Mutating a nanobody against a DUF4116 domain-containing protein

Target, a DUF4116 domain-containing protein from the Parcubacteria group (possibly a single domain of it): MNEDLLKNQEFVKKKNKFLSAMKSGREIKIDELITDNELMADKETVLCMLQTQGGDLLKHVSANLKDDEQVVFQACTNEGVNPAMNDATPFEHASERIKSSDQFMSKLKKYWLAFGRNDQAGLIQRYSLQRKNNLAS

Starting nanobody (VHH): QVQLAESGGGLVQPGGSLRLSCSASGGVSSIFRMGWYRQAPGKQRELVASIYLFFFGGTNYADSVKGRFTISRDNVEKRVYLEMNNLKPEDTAVYYCNAVDDDGAYWGQGTQVTVSS

Predicted structure:
């Protein structure tokens, strides 16, 4: 239908506008990006945003992508130039399935230990313990 | 098993240029990020530059190297380069290649860069 084609063309145009700006380091209207439900459900856009704008933005991403192990792993291993923003705290925004995965948590802890970040490995362990305590209540 | 091979370090005068190269081999299909870190004597290791290998190839740079260093990648292979221009004595360090895949992070053995007048 012509309406469906026009909506797709409009989505591609706005997606490419944000991708181009983020790739080139140009200023973006972050509030417009994170409130757009279509863009926050688009894996390419979300990975670009997490890579260039910060892993903490995982909290705005669609539920399906919060359940995507690649998306969550890349959010939790974001390597910006600001060391205070290089952490595993985005993990709290992951789906309940990912937050209950011992396999995923072990992989994430191994990553941070490889960077000598015992503080971040400990944070993941504390999230696991908090979740287990909440489920036991 | 990912293995990293660095090359291109050495001694250079202030204002000079060097190009570092790093190639990844073994188990490389899921590497999504590669980059360079450096560690000077008495200092903590710091990010110099990183590049994402899938999608659009986004890059990050430390503020201290912006405009002087450029990270790039080989489109065909899991290989990255660091072009270092206008080198300064404070750039003296061991430079480590880093790669990240879905299973974790891997490090090269390091290559010495010395900028001395």
């Amino acid at each position: 239908m012509n309406e469906d084609l026009l909506k797709n063309q409009e989505f591609v145009k706005k997606k490419n506008k944000f991708l181009s700006a983020m790739k080139s380091g140009r200023e973006i209207k972050i509030d417009e990006l994170i409130t757009d439900n279509e863009l926050m459900a688009d894996k390419e856009t979300v990975l670009c945003m997490l890579q260039t704008q910060g892993g903490d933005l995982l909290k705005h991403v669609s539920a399906n992508l919060k359940d995507d192990e690649q998306v969550v792993f890349q959010a939790c291993t974001n390597e910006g130039v600001n060391p205070a923003m290089n952490d595993a705290t985005p993990f709290e925004h992951a789906s309940e399935r990912i937050k209950s995965s011992d396999q995923f948590m072990s992989k994430l802890k191994k990553y941070w230990l490889a960077f000598g970040r015992n503080d971040q490995a400990g944070l993941i362990q504390r999230y696991s313990l908090q979740r287990k305590n909440n489920l036991a209540s | 098993q990912v293995q990293l091979a660095e090359s291109g370090g050495g001694l250079v005068q202030p204002g000079g240029s060097l190009r570092l190269s790093c190639s990844a081999s073994g188990g490389v299909s899921s590497i999504f990020r590669m980059g360079w870190y450096r560690q000077a004597p008495g200092k903590q290791r710091e990010l110099v530059a990183s590049i994402y290998l899938f999608f659009f190839g986004g890059t990050n740079y430390a503020d201290s190297v912006k405009g002087r260093f450029t990270i790039s990648r080989d489109n065909v292979e899991k290989r990255v380069y660091l072009e270092m221009n206008n080198l300064k004595p404070e750039d003296t360090a061991v430079y480590y290649c880093n790669a990240v895949d879905d299973d974790g992070a891997y490090w090269g053995q390091g290559t010495q860069v010395t900028v001395s007048s």

The site is mostly helical, with a loop contributing target N78 and E79. At one end, the binder's CDR2 lies against target K23, E44, L47, C48, Q51 and T52. In the middle, CDR1 meets target F73, Q74, T77 and E79. At the other end, CDR3 and nearby framework residues cover target K107, Y111, A114 and F115.

All structures and effects on binding here are computed, and none is measured. Numbering is sequential along each chain and follows no antibody scheme. Each round mutates the reference, meaning the best binder so far, and is compared with it.

1. F32H changes a CDR1 phenylalanine that rests against target F73 and Q74. The model suggests that it leaves affinity far lower than before. The variant cannot be placed reliably, so there are no new contacts to read. Histidine keeps a ring but is smaller and more polar, probably a poor partner for the target's phenyl group.

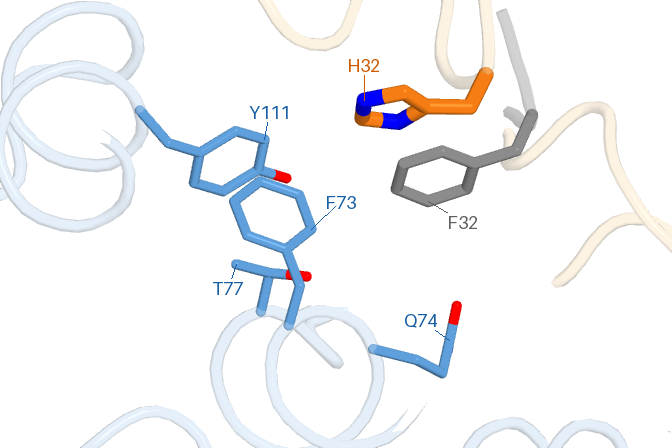
F32H beside target F73, Q74, T77 and Y111, with the old side chain gray, the new one orange and target residues blue. The close-ups each come from a single predicted structure, whose polar contacts are dashed; a bond that most other predictions lack is treated as absent in the text.

2. Y52G removes the CDR2 tyrosine side chain that lies against target Q51. Binding is expected to drop sharply, and no dependable pose emerges. Glycine gives up the contact and frees the backbone, either of which could unsettle the loop.

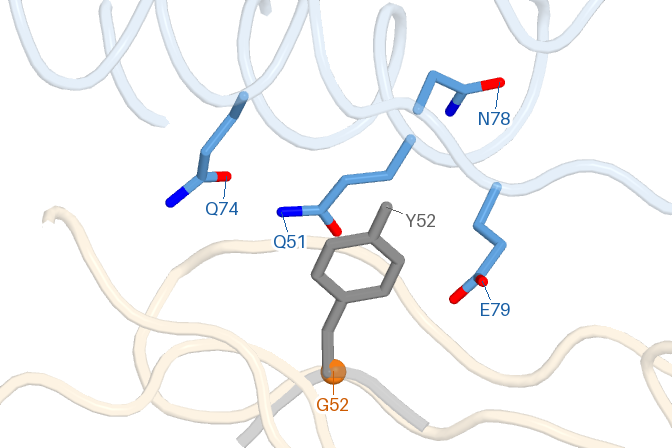
Y52G near target Q51, Q74, N78 and E79, with the two designs superposed.

3. F32T puts a short, branched alcohol in place of the ring that meets target F73 and Q74. The prediction is a much worse binder, with an uncertain placement. Threonine probably cannot cover the same surface, and together with histidine it suggests a need for a large nonpolar face.

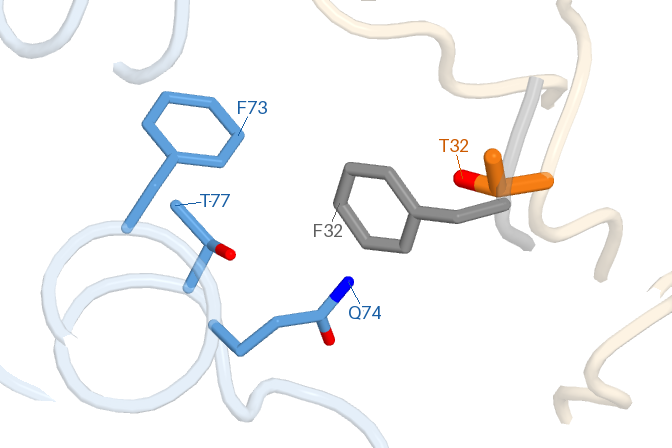
F32T with target F73, Q74 and T77.

4. F32N+Y52L replaces both aromatics, the first touching target F73 and Q74 and the second target Q51. Modelled affinity falls far below the reference, and the complex is poorly defined. Asparagine is small and polar, while leucine is hydrophobic but lacks a flat ring. The loss cannot be apportioned between them.

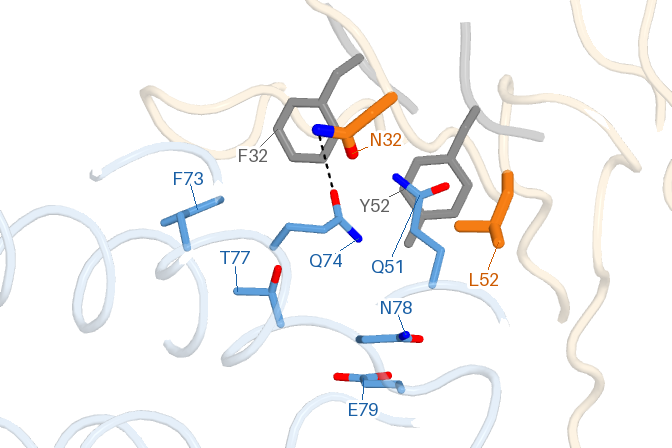
F32N+Y52L among target Q51, F73, Q74, T77, N78 and E79.

5. R33K alters a CDR1 arginine that lies along target E79, forms a salt bridge with it, and hydrogen-bonds to target Y111 and the backbone of T77. With this variant, binding is expected to decrease greatly. No trustworthy pose remains. Lysine keeps the charge, so what matters is probably the flat guanidinium group, which can donate hydrogen bonds in several directions at once.

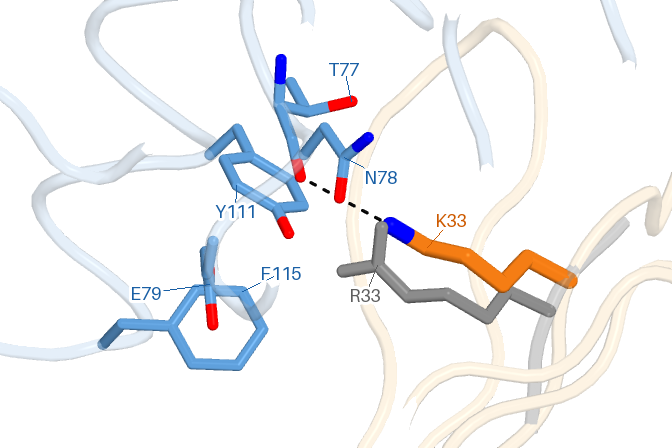
R33K facing target T77, N78, E79, Y111 and F115.

6. F54Q changes a CDR2 phenylalanine that has no consistent contact with the target. It comes out as a probably better binder and becomes the reference. The glutamine grazes target Q70 and Q74, while binder N60 loses its hydrogen bond to the backbone of target E79. Such light contacts hardly explain the gain, though an amide may suit these polar neighbours better than an unburied ring.

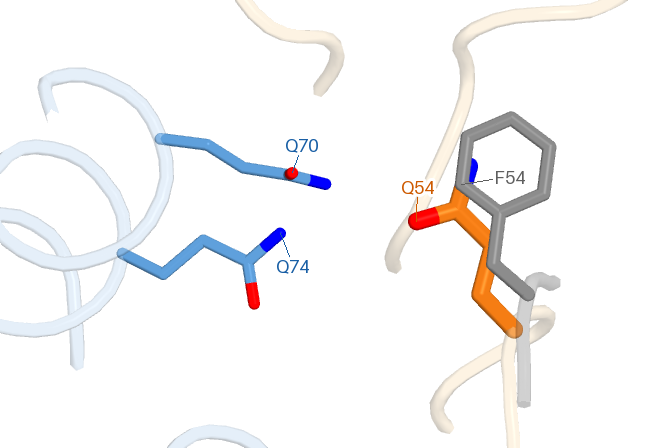
F54Q next to target Q70 and Q74.

7. S50G removes a CDR2 serine side chain that, in the current reference, hydrogen-bonds to target E79. The model suggests much weaker affinity. The glycine makes no lasting contact. The small hydroxyl probably helps satisfy a carboxylate that is costly to bury without partners, although added backbone flexibility could also contribute.

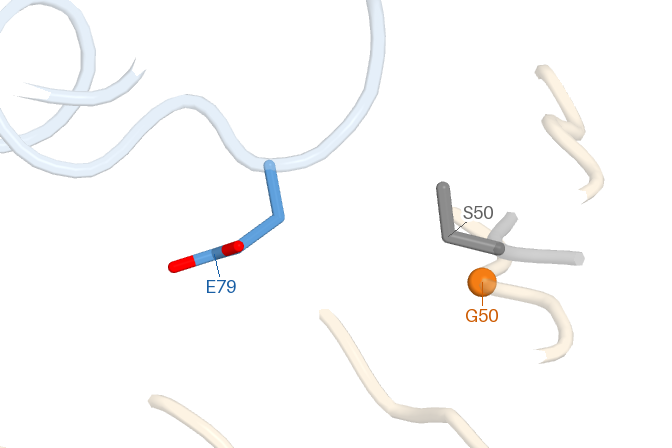
S50G and target E79.

8. Y52K swaps the ring against target Q51 for a flexible, positively charged chain. Binding is expected to decrease steeply, and the binder has no convincing placement. Lysine offers length, but apparently cannot stand in for a broad, rigid surface.

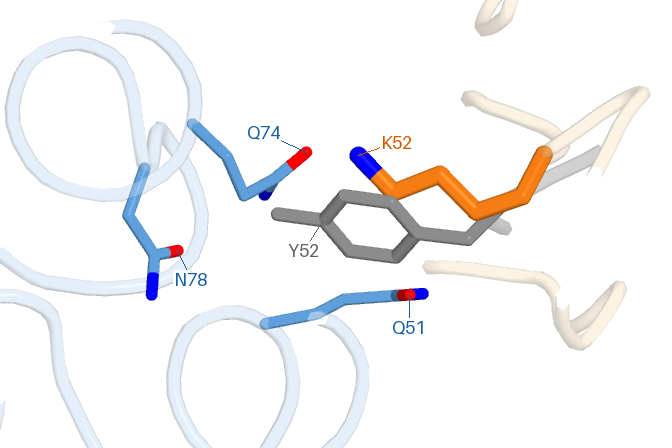
Y52K near target Q51, Q74 and N78.

9. R33Y substitutes an aromatic for the arginine linking target T77, E79 and Y111. The predicted result is a far poorer binder whose pose is unresolved. Tyrosine is large and can donate a hydrogen bond, but it cannot form the salt bridge. Taken with lysine, this suggests that neither bulk nor charge is enough alone.

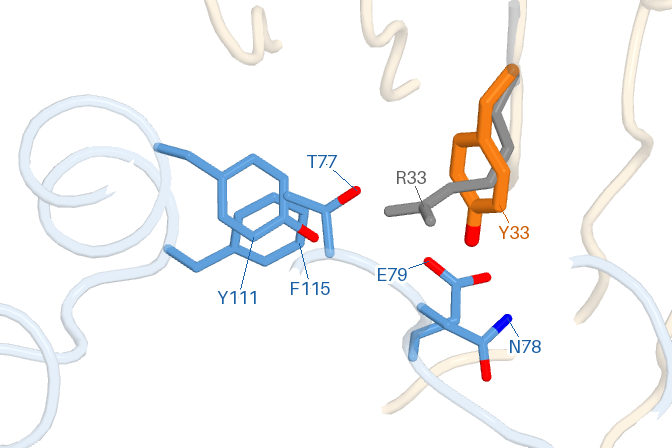
R33Y with target T77, N78, E79, Y111 and F115, the two designs superposed.

10. Y52R tries arginine in place of the tyrosine contacting target Q51. Computed affinity ends up far lower than before, again without a reliable complex. Even a planar guanidinium does not substitute, which points to a preference for the aromatic ring, perhaps as much for supporting CDR2 as for touching the target.

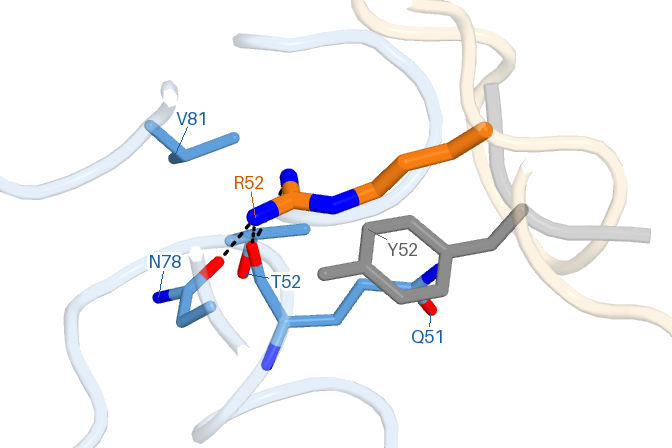
Y52R beside target Q51, T52, N78 and V81.

11. G58L+D101S changes a CDR2 glycine with no persistent contact and a CDR3 aspartate that only brushes target F73. Binding is expected to increase, and both mutations enter the reference. Binder L58 now lies against target Q51 and T52, and binder Q54 gains a hydrogen bond to Q51. Binder S101 still just skims target F73. The added CDR2 contacts are a plausible cause, but removing the aspartate's charge may also help, and the pair is not separated.

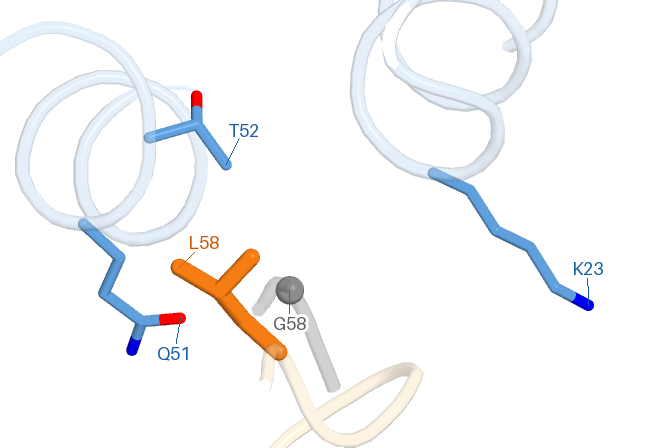
G58L with target K23, Q51 and T52.

12. D102F replaces a CDR3 aspartate whose backbone hydrogen-bonds to target K107. This is probably a worse binder, and the reference stays. The new ring settles against target Q70 and F73, and binder L58 reaches target K23. However, the K107 bond disappears, binder Q54 loses its bond to target Q51, and binder F55 leaves target C48 and Q51. Accommodating the ring seems to shift the binder, costing more at CDR2 than it gains locally.

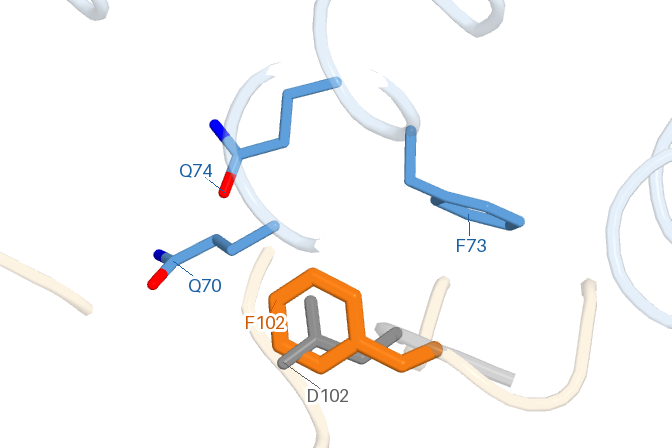
D102F against target Q70, F73 and Q74.

13. F55T+D103S changes a CDR2 ring lying across target E44, L47, C48 and Q51, and a CDR3 aspartate at the fringe of target K107. The model suggests a large loss of affinity. The threonine only grazes target L47 and Q51, binder F56 loses target M22, and the serine stays marginal at target K107. Uncovering the helix is the likelier cause, though the lost negative charge near a lysine may contribute.

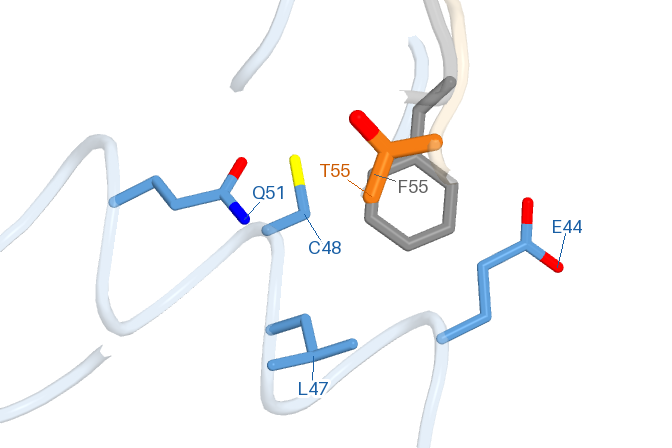
F55T over target E44, L47, C48 and Q51.

14. D102H+D103G replaces both CDR3 aspartates near target K107, the first bonded to it through the backbone and the second in glancing contact. Binding is expected to fall far below the reference, and the pose becomes uncertain. The pair removes negative charge beside a lysine and may reshape the loop, but neither mutation can be singled out.

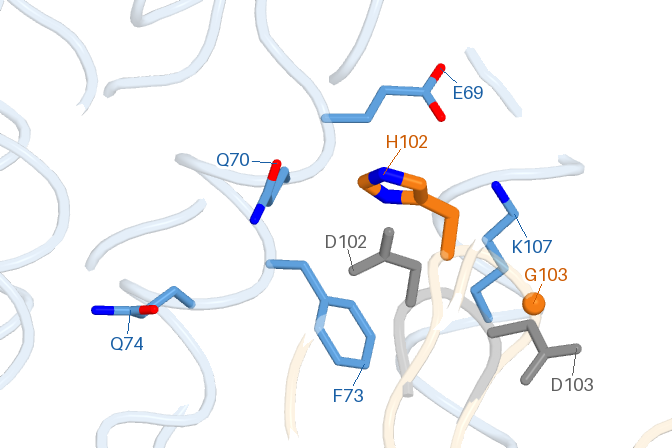
D102H+D103G near target E69, Q70, F73, Q74 and K107.

15. L58K exchanges the leucine resting on target Q51 and T52 for lysine. The prediction is a better binder, so the mutation is carried forward. Binder K58 keeps only the contact with target T52, which binder F56 now touches again, as it did at the start. A slender chain may leave more room for that ring while its amine stays in water.

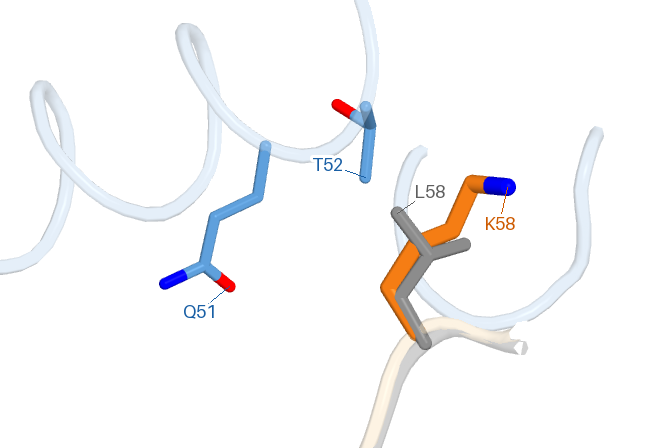
L58K beside target Q51 and T52.

16. R33G+D103N removes the arginine engaging target T77, E79 and Y111, and neutralizes an aspartate lightly touching target K107 and K110. Modelled affinity is much lower than before. The binder adopts a different pose, with its G33 just reaching target A114 and its N103 making no stable contact. Given the earlier substitutions at 33, loss of the arginine is the likely cause, although this round does not isolate it.

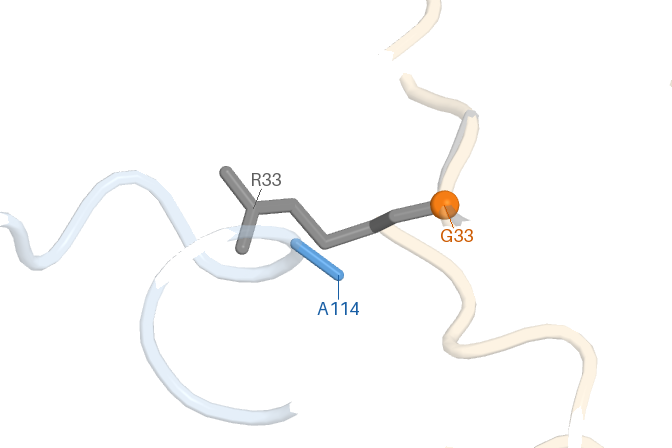
R33G and target A114, with the two designs superposed.

17. V100I+S101A enlarges a CDR3 valine that sits on target Y111 and removes the hydroxyl from a serine skimming target F73. Binding is expected to decrease, and the reference is retained. The isoleucine touches target F115 as well as Y111, but binder A105 loses Y111, and the new alanine remains peripheral. The extra bulk may crowd a snug patch, though the missing hydroxyl could matter too.

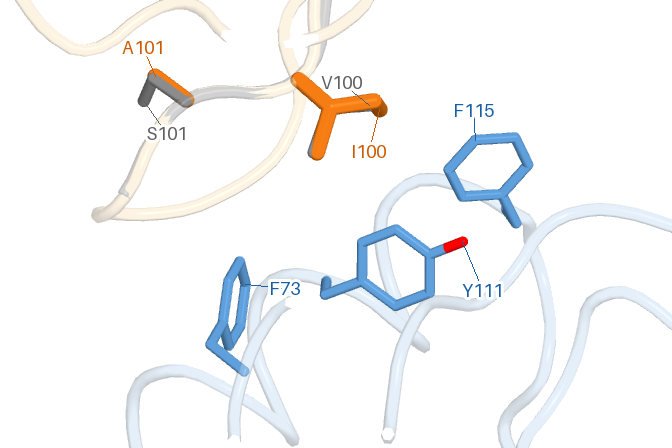
V100I+S101A with target F73, Y111 and F115.

18. Y52V+Y106R replaces the tyrosine against target Q51 and a CDR3 tyrosine that grazes target K110. The variant is predicted to bind far worse, and no credible pose is found. Valine fits the pattern of non-aromatic residues faring poorly at 52, but an arginine near the target's lysine may add repulsion.

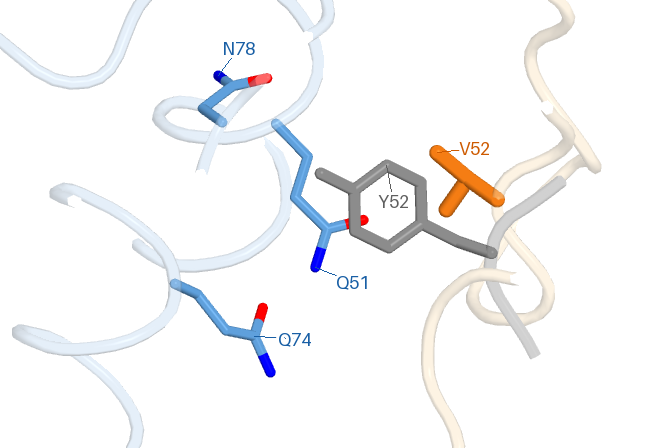
Y52V near target Q51, Q74 and N78.

The best design overall is that of round 15, which differs from the start by F54Q+G58K+D101S. It is predicted to bind far better than the starting nanobody, with a confidently modelled interface in which binder Q54 hydrogen-bonds to both target Q51 and Q74.

Final sequence: QVQLAESGGGLVQPGGSLRLSCSASGGVSSIFRMGWYRQAPGKQRELVASIYLQFFGKTNYADSVKGRFTISRDNVEKRVYLEMNNLKPEDTAVYYCNAVSDDGAYWGQGTQVTVSS

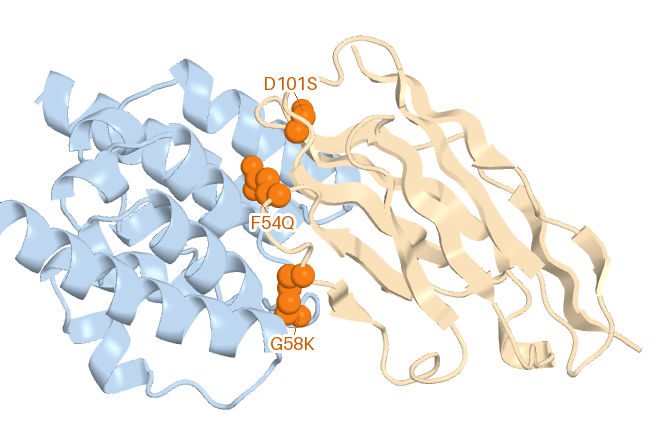
The final complex, with the target pale blue, the binder pale orange and side chains that differ from the start as orange spheres.

The predictions favor a binder that surrounds target E79 with polar partners: arginine at 33, which also reaches target T77 and Y111, and the hydroxyls of binder S50 and Y37. They favor aromatics on the neighbouring helices, with binder F32 against target F73 and Q74, binder Y52 against target Q51, and binder F55 and F56 over the patch around target C48. Of these, Y37 and F56 are never mutated, and F55 only in a pair.

At the edge of CDR2, the model prefers glutamine to phenylalanine at 54 and lysine to leucine at 58. Target Y111 and F115 appear well served by compact binder V100 and A105, with N98 and W107 also covering F115. The aspartates at binder 102 and 103, near target K107, seem best kept, although the evidence for 103 comes only from paired mutations.

The changes to avoid, on these predictions, are replacing binder R33 even with lysine, losing the hydroxyl at 50, trading the rings at 32 and 52 for smaller or charged side chains, and adding CDR3 bulk that gains a local contact at the expense of existing ones.